# Reading an antibody interface, one substitution at a time

The target is a bacterial mRNA interferase toxin of the RelE/StbE family, the toxin half of a toxin-antitoxin pair.

Target sequence: MIRVIYARAFDKQYKKLPAPLRLKFKERRDIFLEDPLSPILNKHKLHGEYGGLFGINVTGDYRAVYRNIDEETIEFIAIGTHHQLYGS

The binder is an antibody Fv, a heavy and a light variable domain.

Starting design: VH: EVQLLESGGGLVQPGGSLRLSCAASGFTFSDYFMMWVRQAPGKGLEWVSSINKDGSSTFYADTVKGRFTISRDNSKNTLYLQMNSLRAEDTAVYYCARSRGSSTTFVLYWGQGTLVTVSS VL: QSALTQPASVSGSPGQSITISCTGTSSINLDRMYVSWYQQHPGKAPKLMIYDDDNRRSGVSNRFSGSKSGNTASLTISGLQAEDEADYYCSSYASRSTYVFGTGTKVTVL

Predicted starting complex, target first:
Amino acid sequence: MIRVIYARAFDKQYKKLPAPLRLKFKERRDIFLEDPLSPILNKHKLHGEYGGLFGINVTGDYRAVYRNIDEETIEFIAIGTHHQLYGS
Amino acid sequence: EVQLLESGGGLVQPGGSLRLSCAASGFTFSDYFMMWVRQAPGKGLEWVSSINKDGSSTFYADTVKGRFTISRDNSKNTLYLQMNSLRAEDTAVYYCARSRGSSTTFVLYWGQGTLVTVSS
Amino acid sequence: QSALTQPASVSGSPGQSITISCTGTSSINLDRMYVSWYQQHPGKAPKLMIYDDDNRRSGVSNRFSGSKSGNTASLTISGLQAEDEADYYCSSYASRSTYVFGTGTKVTVL
């Protein structure tokens, strides 16, 4: 089973989200744990200051950013709108 | 410690049958997507078959479709491959393989393999 | 199922860097997928070296690196050593939770 940990920055951003968005993230996290390649997640590599990290879709506008800690552990780094995370 | 131990290989005539087993330990077997991968002598790796965590979905390479059946018994932590109508080209080492999680992304653990030889 | 295309062999002298290519098929575009690399010594099971294109498995030397550009993935071995002499396979998923492997590359250390 993939182990999940959360960065401090993620926790800070996450608690500021409205409850429906927090619930949506949990649904997408559970999908991710079952199949990281599920099309609804749109898993993709990030570039620039997030180089080496991955993004997944939470909603049409919201994204979650994660990294591989090792082959069985991931860390969610950040959550926010596309603009909040990437500036565009 | 994750361990995968294949058994059931051997010499069989063309048209014959064999059943391979893979005993799994060191992890919660029922949480994982499982696979069989084979390698003919001196040749490359070939994916053979996959099965999801509860066995409700199975997948096969075209080369074995209709002849091979993958199954699992989660109460015994065991993966199976029933091989029927065997042909010379099925001669290979058969590896039991486990992914990272409940779906395929990459093979994280491999067994040591069991040799199947199909020869008249 | 089509195999991903790799060169049959690559050789180098100790201390040099070598690169092994892995090219997708007409039905498998590696630009939209994630590539893994496996090392296999004679008589042994394969060993995962690289996953998600460029992530090293725990315990794999940083002499091994992965990259991908378009439909081609690459494994680079720097500081080539005798123990690196082995067969190397790339892989990617295919649709519906299936796998495809590359044709394999024999690395020879001269």

Residues marked H: or L: belong to the binder's heavy or light chain; unmarked residues belong to the target. Numbers run sequentially along each chain shown, not by an antibody scheme.

The site mixes charges with greasy patches. Glu34, Asp35, Glu71 and Glu72 are acidic, Lys43 and Lys45 are basic, and Ile2, Leu37 and Phe54 offer hydrophobic surface. In the starting design, the heavy chain mostly covers Met1, Ile2, Glu34 to Leu37 and the Glu71/Glu72 loop, while the light chain covers Leu37, the two lysines, Phe54 and Asn68 to Glu71.

No assay was run: the structures and every effect on binding are predicted by a model. Each design below is compared with the incumbent, the best design so far.

## 1. L:p.Tyr51Lys

What happens when a framework tyrosine beside CDR-L2 becomes a flexible, positively charged lysine?

Result: the substitution is strongly disfavored by the calculation, and the starting design remains the incumbent. L:Tyr51 packs on Asn68 and Glu71, and its side chain hydrogen-bonds to the backbone of Asp70 and Glu71. The model cannot place L:Lys51 with confidence. Loss of the aromatic ring probably matters, since a nearby acidic residue does not rescue the lysine.

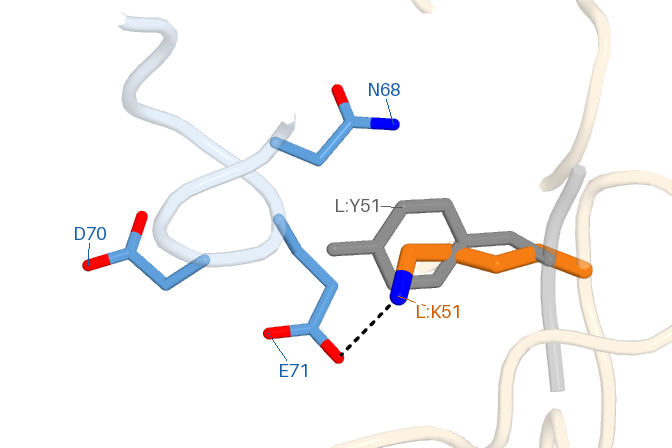
Close-up of L:p.Tyr51Lys, with the old side chain gray, the new one orange, and target residues Asn68, Asp70 and Glu71 blue. Throughout, dashed lines are the polar contacts of just the one model drawn; the text counts only contacts that most of the models share.

## 2. L:p.Tyr34Trp

In CDR-L1, does a larger aromatic ring serve better than tyrosine?

Result: predicted affinity rises, and this design becomes the incumbent. L:Tyr34 packs on Leu37, Lys43, Lys45 and Phe54 and hydrogen-bonds to the backbone of Lys43. L:Trp34 gives up that hydrogen bond but keeps all the packing and adds His44. L:Asp53 also loses its salt bridge with Lys45, so the gain likely comes from the broader aromatic surface.

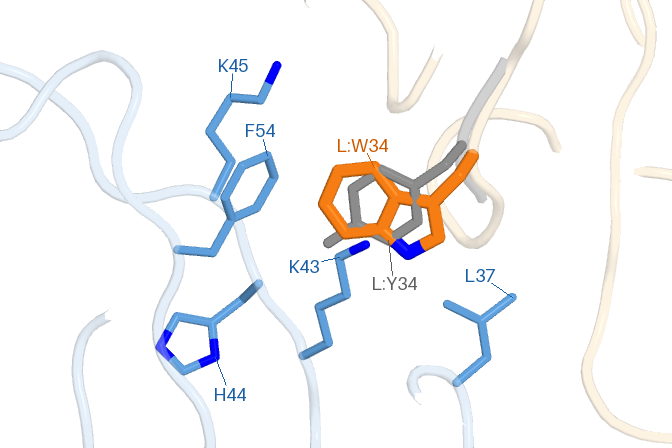
Close-up of L:p.Tyr34Trp beside target residues Leu37, Lys43, His44, Lys45 and Phe54.

## 3. H:p.Ser103Asn/H:p.Leu108Asn

Two CDR-H3 residues become asparagine, one from a small polar serine and one from a greasy leucine. Which way does the prediction move?

Result: the design ranks lower, and the incumbent stays. H:Asn103 still packs on Asp35 and also reaches Pro36. H:Leu108 packs on Glu71 and Glu72, whereas H:Asn108 makes only marginal contact with them. Lost hydrophobic packing at 108 is a plausible cause, though the pair does not isolate it.

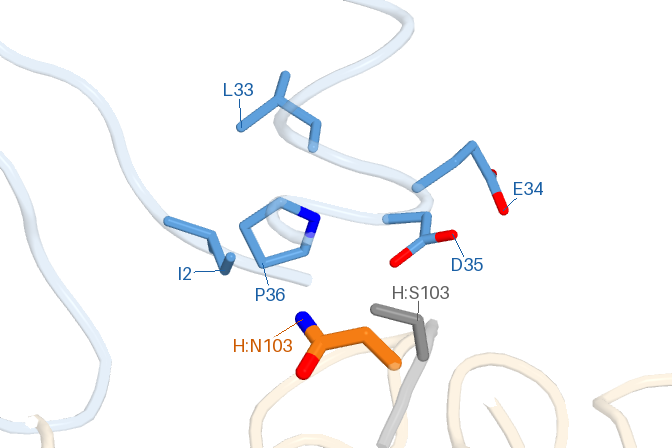
Close-up of H:p.Ser103Asn beside target residues Ile2, Leu33, Glu34, Asp35 and Pro36.

## 4. L:p.Trp34Tyr/L:p.Asn55Asp

Can the tyrosine return to CDR-L1 if an aspartate replaces asparagine in CDR-L2?

Result: the predicted effect is negative, and the incumbent is unchanged. L:Tyr34 regains its hydrogen bond to the backbone of Lys43 but no longer packs on His44. L:Asp55 keeps the hydrogen bond to Asn68, and L:Asp53 recovers a salt bridge with Lys45. The smaller ring probably accounts for some of the drop, as design 2 tested that position alone; the aspartate's share is unknown.

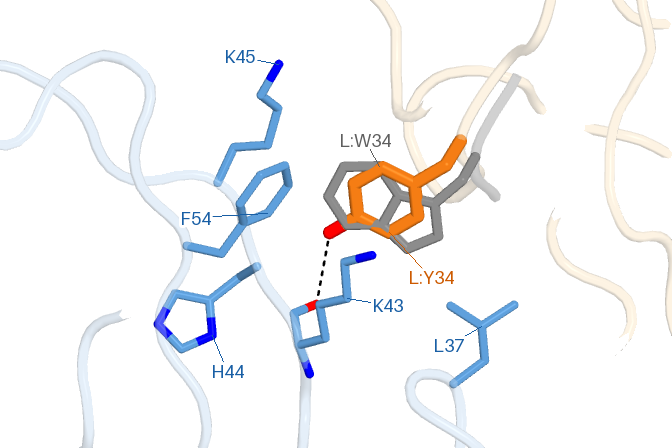
Close-up of L:p.Trp34Tyr beside target residues Leu37, Lys43, His44, Lys45 and Phe54.

## 5. H:p.Arg100Met/H:p.Leu108Arg

What if CDR-H3 loses a positive charge at 100 and gains one at 108, near the acidic loop?

Result: predicted affinity falls, so the incumbent holds. H:Arg100 packs on Ile2, Glu71 and Glu72 and hydrogen-bonds to Asn68; H:Met100 only grazes Glu71. H:Arg108 does form salt bridges with both glutamates. Those new charge pairs apparently do not make up for what the two substitutions remove together.

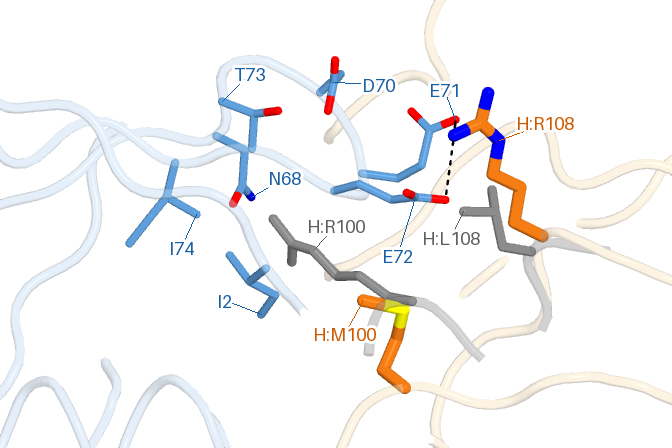
Close-up of H:p.Arg100Met and H:p.Leu108Arg beside target residues Ile2, Asn68, Asp70, Glu71, Glu72, Thr73 and Ile74.

## 6. H:p.Arg100Lys/L:p.Tyr93Gly

Is a lysine an adequate stand-in for arginine in CDR-H3 while CDR-L3 trades a tyrosine for glycine?

Result: this design is disfavored by the calculation and is not carried forward. H:Lys100 keeps its packing on Ile2 but loses contact with Asn68, Glu71 and Glu72. L:Tyr93 packs on Leu37, and L:Gly93, with no side chain, makes no steady contact. Both losses may contribute.

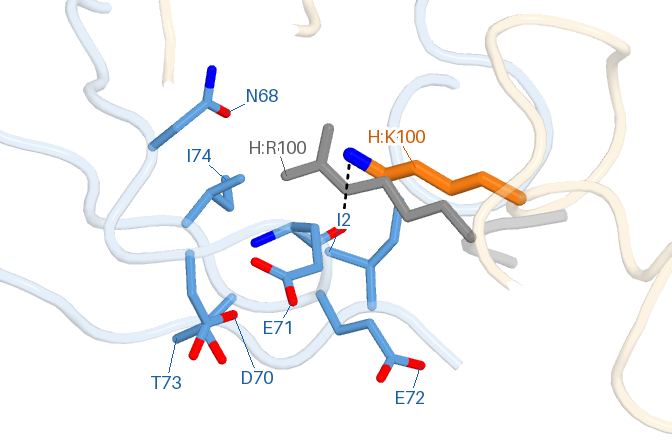
Close-up of H:p.Arg100Lys beside target residues Ile2, Asn68, Asp70, Glu71, Glu72, Thr73 and Ile74.

## 7. H:p.Asp31Gly

How much does the aspartate in CDR-H1 contribute?

Result: the calculation sees essentially no difference, and the incumbent stays. H:Asp31 packs on Met1, and H:Gly31 loses that contact. The likely reading is that this contact sits at the margin and adds little.

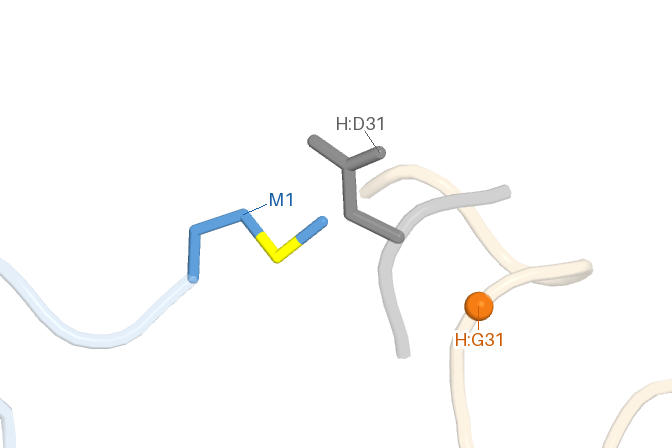
Close-up of H:p.Asp31Gly beside target residue Met1.

## 8. H:p.Leu108Ala/L:p.Trp34Tyr

Here a CDR-H3 leucine is trimmed to alanine and the CDR-L1 tryptophan again becomes tyrosine. How does the pair fare?

Result: the design ranks far lower, leaving the incumbent in place. H:Ala108 has no steady contact where H:Leu108 packs on Glu71 and Glu72. L:Tyr34 again gives up His44 while regaining its backbone hydrogen bond to Lys43. Less nonpolar surface on both chains is a reasonable explanation, but the shares cannot be separated.

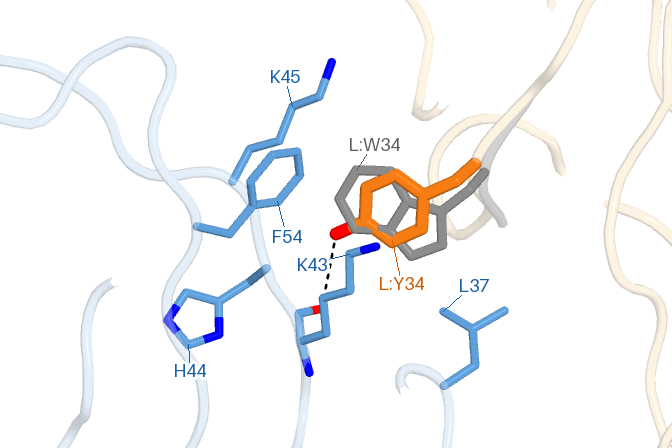
Close-up of L:p.Trp34Tyr beside target residues Leu37, Lys43, His44, Lys45 and Phe54.

## 9. H:p.Tyr32Val/L:p.Tyr93Val

Do two tyrosines, one in CDR-H1 and one in CDR-L3, need their rings?

Result: predicted affinity is about level, and the incumbent is kept. H:Tyr32 hydrogen-bonds to the backbone of Met1, and H:Val32 makes no steady contact. L:Val93 still packs on Leu37, as the tyrosine does. Valine's nonpolar side chain probably suffices beside that leucine.

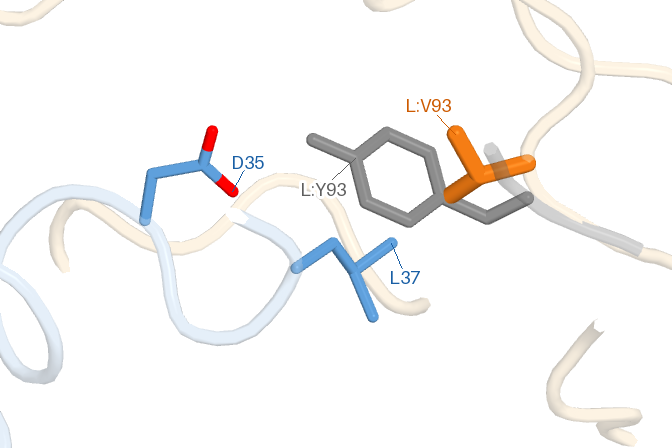
Close-up of L:p.Tyr93Val beside target residues Asp35 and Leu37.

## 10. H:p.Arg100Leu/L:p.Asp53Glu

Can leucine replace the CDR-H3 arginine while a CDR-L2 acid grows slightly longer?

Result: the design ranks level with the incumbent, which stays. H:Leu100 keeps packing on Ile2 but loses Asn68, Glu71 and Glu72. L:Glu53, like L:Asp53, only skims Lys45. The contacts do not explain why this arginine replacement costs nothing overall when those in designs 5 and 6 came with a drop.

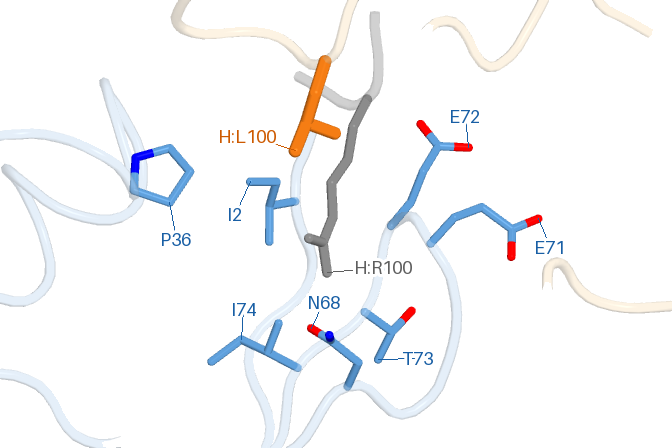
Close-up of H:p.Arg100Leu beside target residues Ile2, Pro36, Asn68, Glu71, Glu72, Thr73 and Ile74.

## 11. H:p.Ser102Gly/L:p.Asn55Gln

A CDR-H3 serine loses its side chain, and a CDR-L2 asparagine becomes the longer glutamine. Gain or loss?

Result: the predicted effect is positive, and this design is the new incumbent. H:Ser102 hydrogen-bonds to the backbone of Leu33 and Glu34; H:Gly102 barely makes contact. L:Gln55 keeps the hydrogen bond to Asn68 and adds packing on Phe54. That extra reach may help, but the pair leaves the credit open.

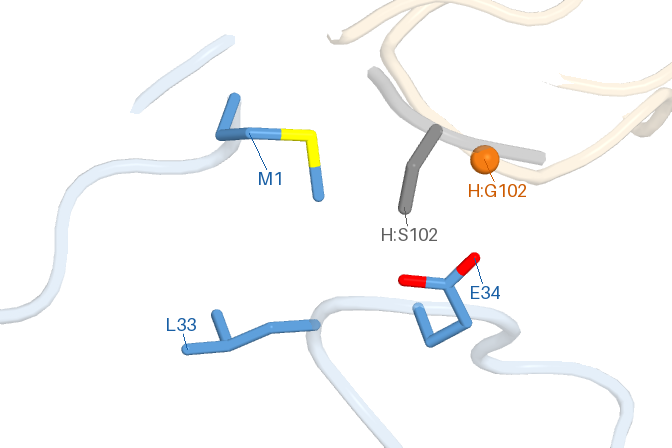
Close-up of H:p.Ser102Gly beside target residues Met1, Leu33 and Glu34.

## 12. L:p.Met33Lys/L:p.Tyr51Phe

What if the framework tyrosine loses only its hydroxyl, while a CDR-L1 methionine becomes lysine?

Result: the design ranks higher and becomes the incumbent. L:Phe51 still packs on Asn68 and Glu71 but loses the hydrogen bonds to the backbone of Asp70 and Glu71. Position L:33 has no steady target contact before or after. The ring seems to matter more than the hydroxyl, although the lysine's effect is not isolated.

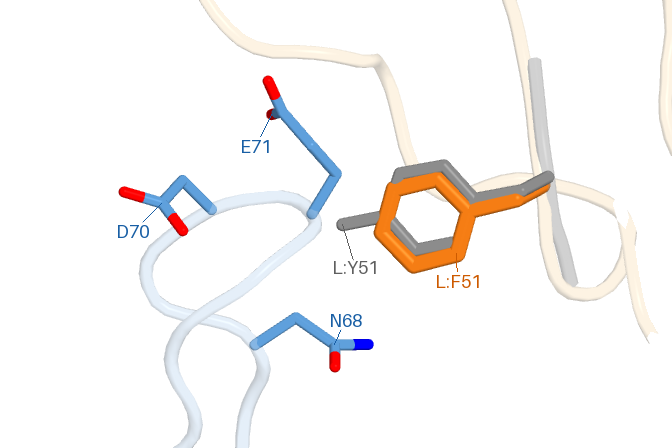
Close-up of L:p.Tyr51Phe beside target residues Asn68, Asp70 and Glu71.

## 13. H:p.Tyr32Asp/L:p.Asp54Ser

How does the prediction respond when CDR-H1 gains an acid and CDR-L2 loses one?

Result: predicted affinity falls, and the incumbent remains. H:Asp32 preserves the hydrogen bond to the backbone of Met1. L:Asp54 has a salt bridge with Lys45 that L:Ser54 cannot form, and L:Gln55 loses its contacts with Phe54 and Asn68. The missing charge pair is a likely contributor, though L:Asp53 picks up a salt bridge with Lys45.

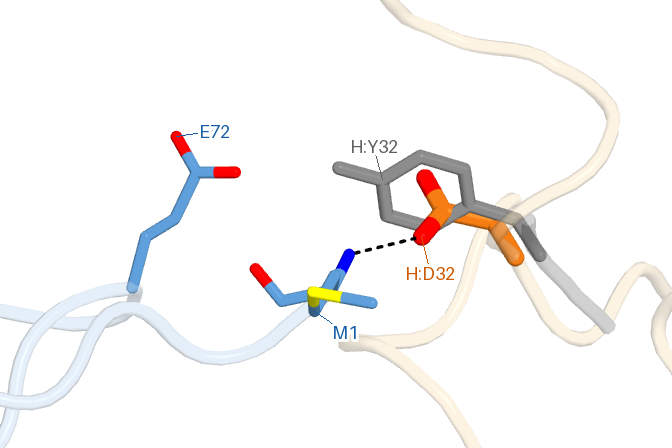
Close-up of H:p.Tyr32Asp beside target residues Met1 and Glu72.

## 14. H:p.Asp31Ala/H:p.Thr105Ala

Do two alanines, in CDR-H1 and CDR-H3, change the picture?

Result: there is no clear shift in the calculation, and the incumbent stays. H:Asp31 and H:Ala31 both touch Met1 only lightly. H:Thr105 packs on Leu37, and H:Ala105 barely does. These small contacts probably carry little weight.

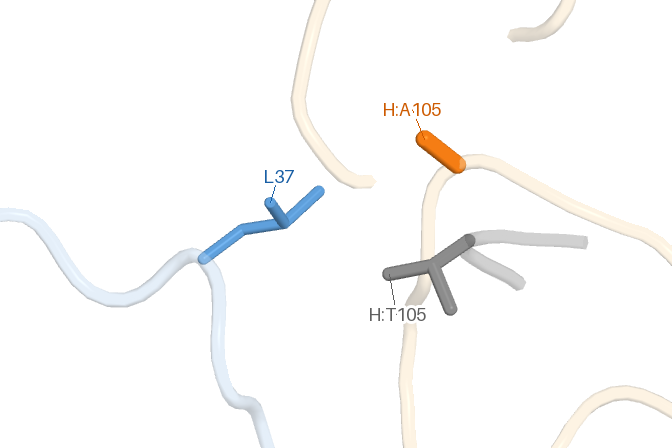
Close-up of H:p.Thr105Ala beside target residue Leu37.

## 15. H:p.Lys53Asp/H:p.Arg100Phe

Can the heavy chain give up two positive charges, one of them reversed to negative?

Result: the pair is heavily disfavored, and the incumbent is retained. H:Lys53 forms a salt bridge with Glu34, whereas H:Asp53 places like charge near it. H:Phe100 packs on Ile2 and Pro36 but leaves Glu71. Repulsion at Glu34 is the likelier problem, since H:Phe100 also relieves a like-charge approach to Lys43; the two effects remain unseparated.

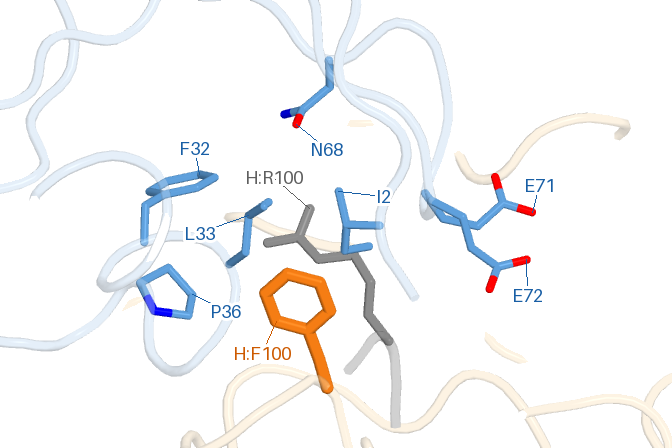
Close-up of H:p.Arg100Phe beside target residues Ile2, Phe32, Leu33, Pro36, Asn68, Glu71 and Glu72.

## 16. H:p.Phe106Leu/L:p.Ile28Val

Do modest trims to two hydrophobic residues, in CDR-H3 and CDR-L1, register at all?

Result: the design ranks about even with the incumbent, which is not replaced. H:Phe106 barely meets Glu71, and H:Leu106 has no steady contact; L:28 has none with either residue. Both positions probably lie at the edge of the interface.

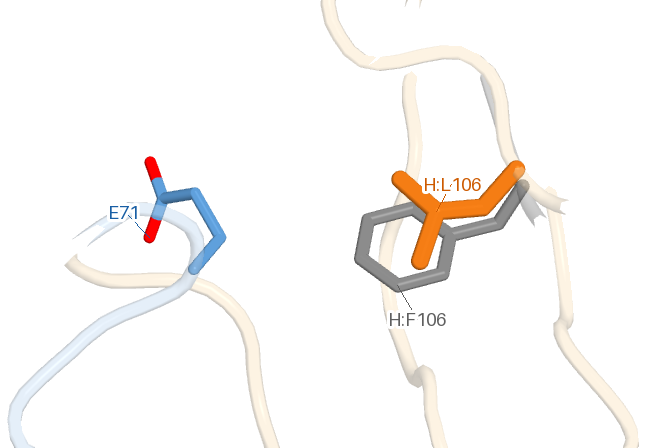
Close-up of H:p.Phe106Leu beside target residue Glu71.

## The best design

The best design overall is the one from design 12. It carries L:p.Met33Lys/L:p.Tyr34Trp/L:p.Tyr51Phe/L:p.Asn55Gln/H:p.Ser102Gly and ranks far higher than the starting design in the calculation.

Final design: VH: EVQLLESGGGLVQPGGSLRLSCAASGFTFSDYFMMWVRQAPGKGLEWVSSINKDGSSTFYADTVKGRFTISRDNSKNTLYLQMNSLRAEDTAVYYCARSRGGSTTFVLYWGQGTLVTVSS VL: QSALTQPASVSGSPGQSITISCTGTSSINLDRKWVSWYQQHPGKAPKLMIFDDDQRRSGVSNRFSGSKSGNTASLTISGLQAEDEADYYCSSYASRSTYVFGTGTKVTVL

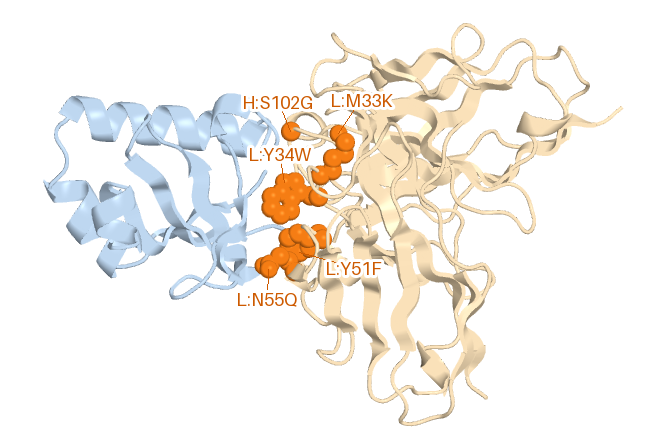
The whole final complex, with the target pale blue, the binder pale orange, and the side chains that differ from the start shown as orange spheres.

## What this target wants from a binder

The predictions favor aromatic surface on the light chain. Tryptophan at L:34, beside Lys43, His44, Lys45 and Phe54, has the clearest support because it was tested alone. At L:51, an aromatic ring is favored and lysine strongly disfavored; phenylalanine did well, but alongside another substitution.

They also favor matching charge with opposite charge: a lysine at H:53 facing Glu34, and an aspartate at L:54 facing Lys45. Designs that removed these ranked lower, always with a second substitution present. H:Arg98 with Glu72, L:Asp52 with Lys43 and L:Arg57 with Glu71 follow the same pattern, but were never varied.

At H:108, leucine looks safest: asparagine, arginine and alanine all appeared in lower-ranked designs, each with a partner. At L:55, a polar side chain that reaches Asn68 fits, with glutamine the most promising. H:100 gives no simple rule, as its replacements ranged from neutral to far worse in mixed company.

H:31 appears tolerant, and small changes at H:105, H:106 and L:28 cost little. L:93 accepts valine beside Leu37, while glycine there came with a drop. Above all, the predictions advise against placing an acid near Glu34 or giving up nonpolar contact for polarity alone.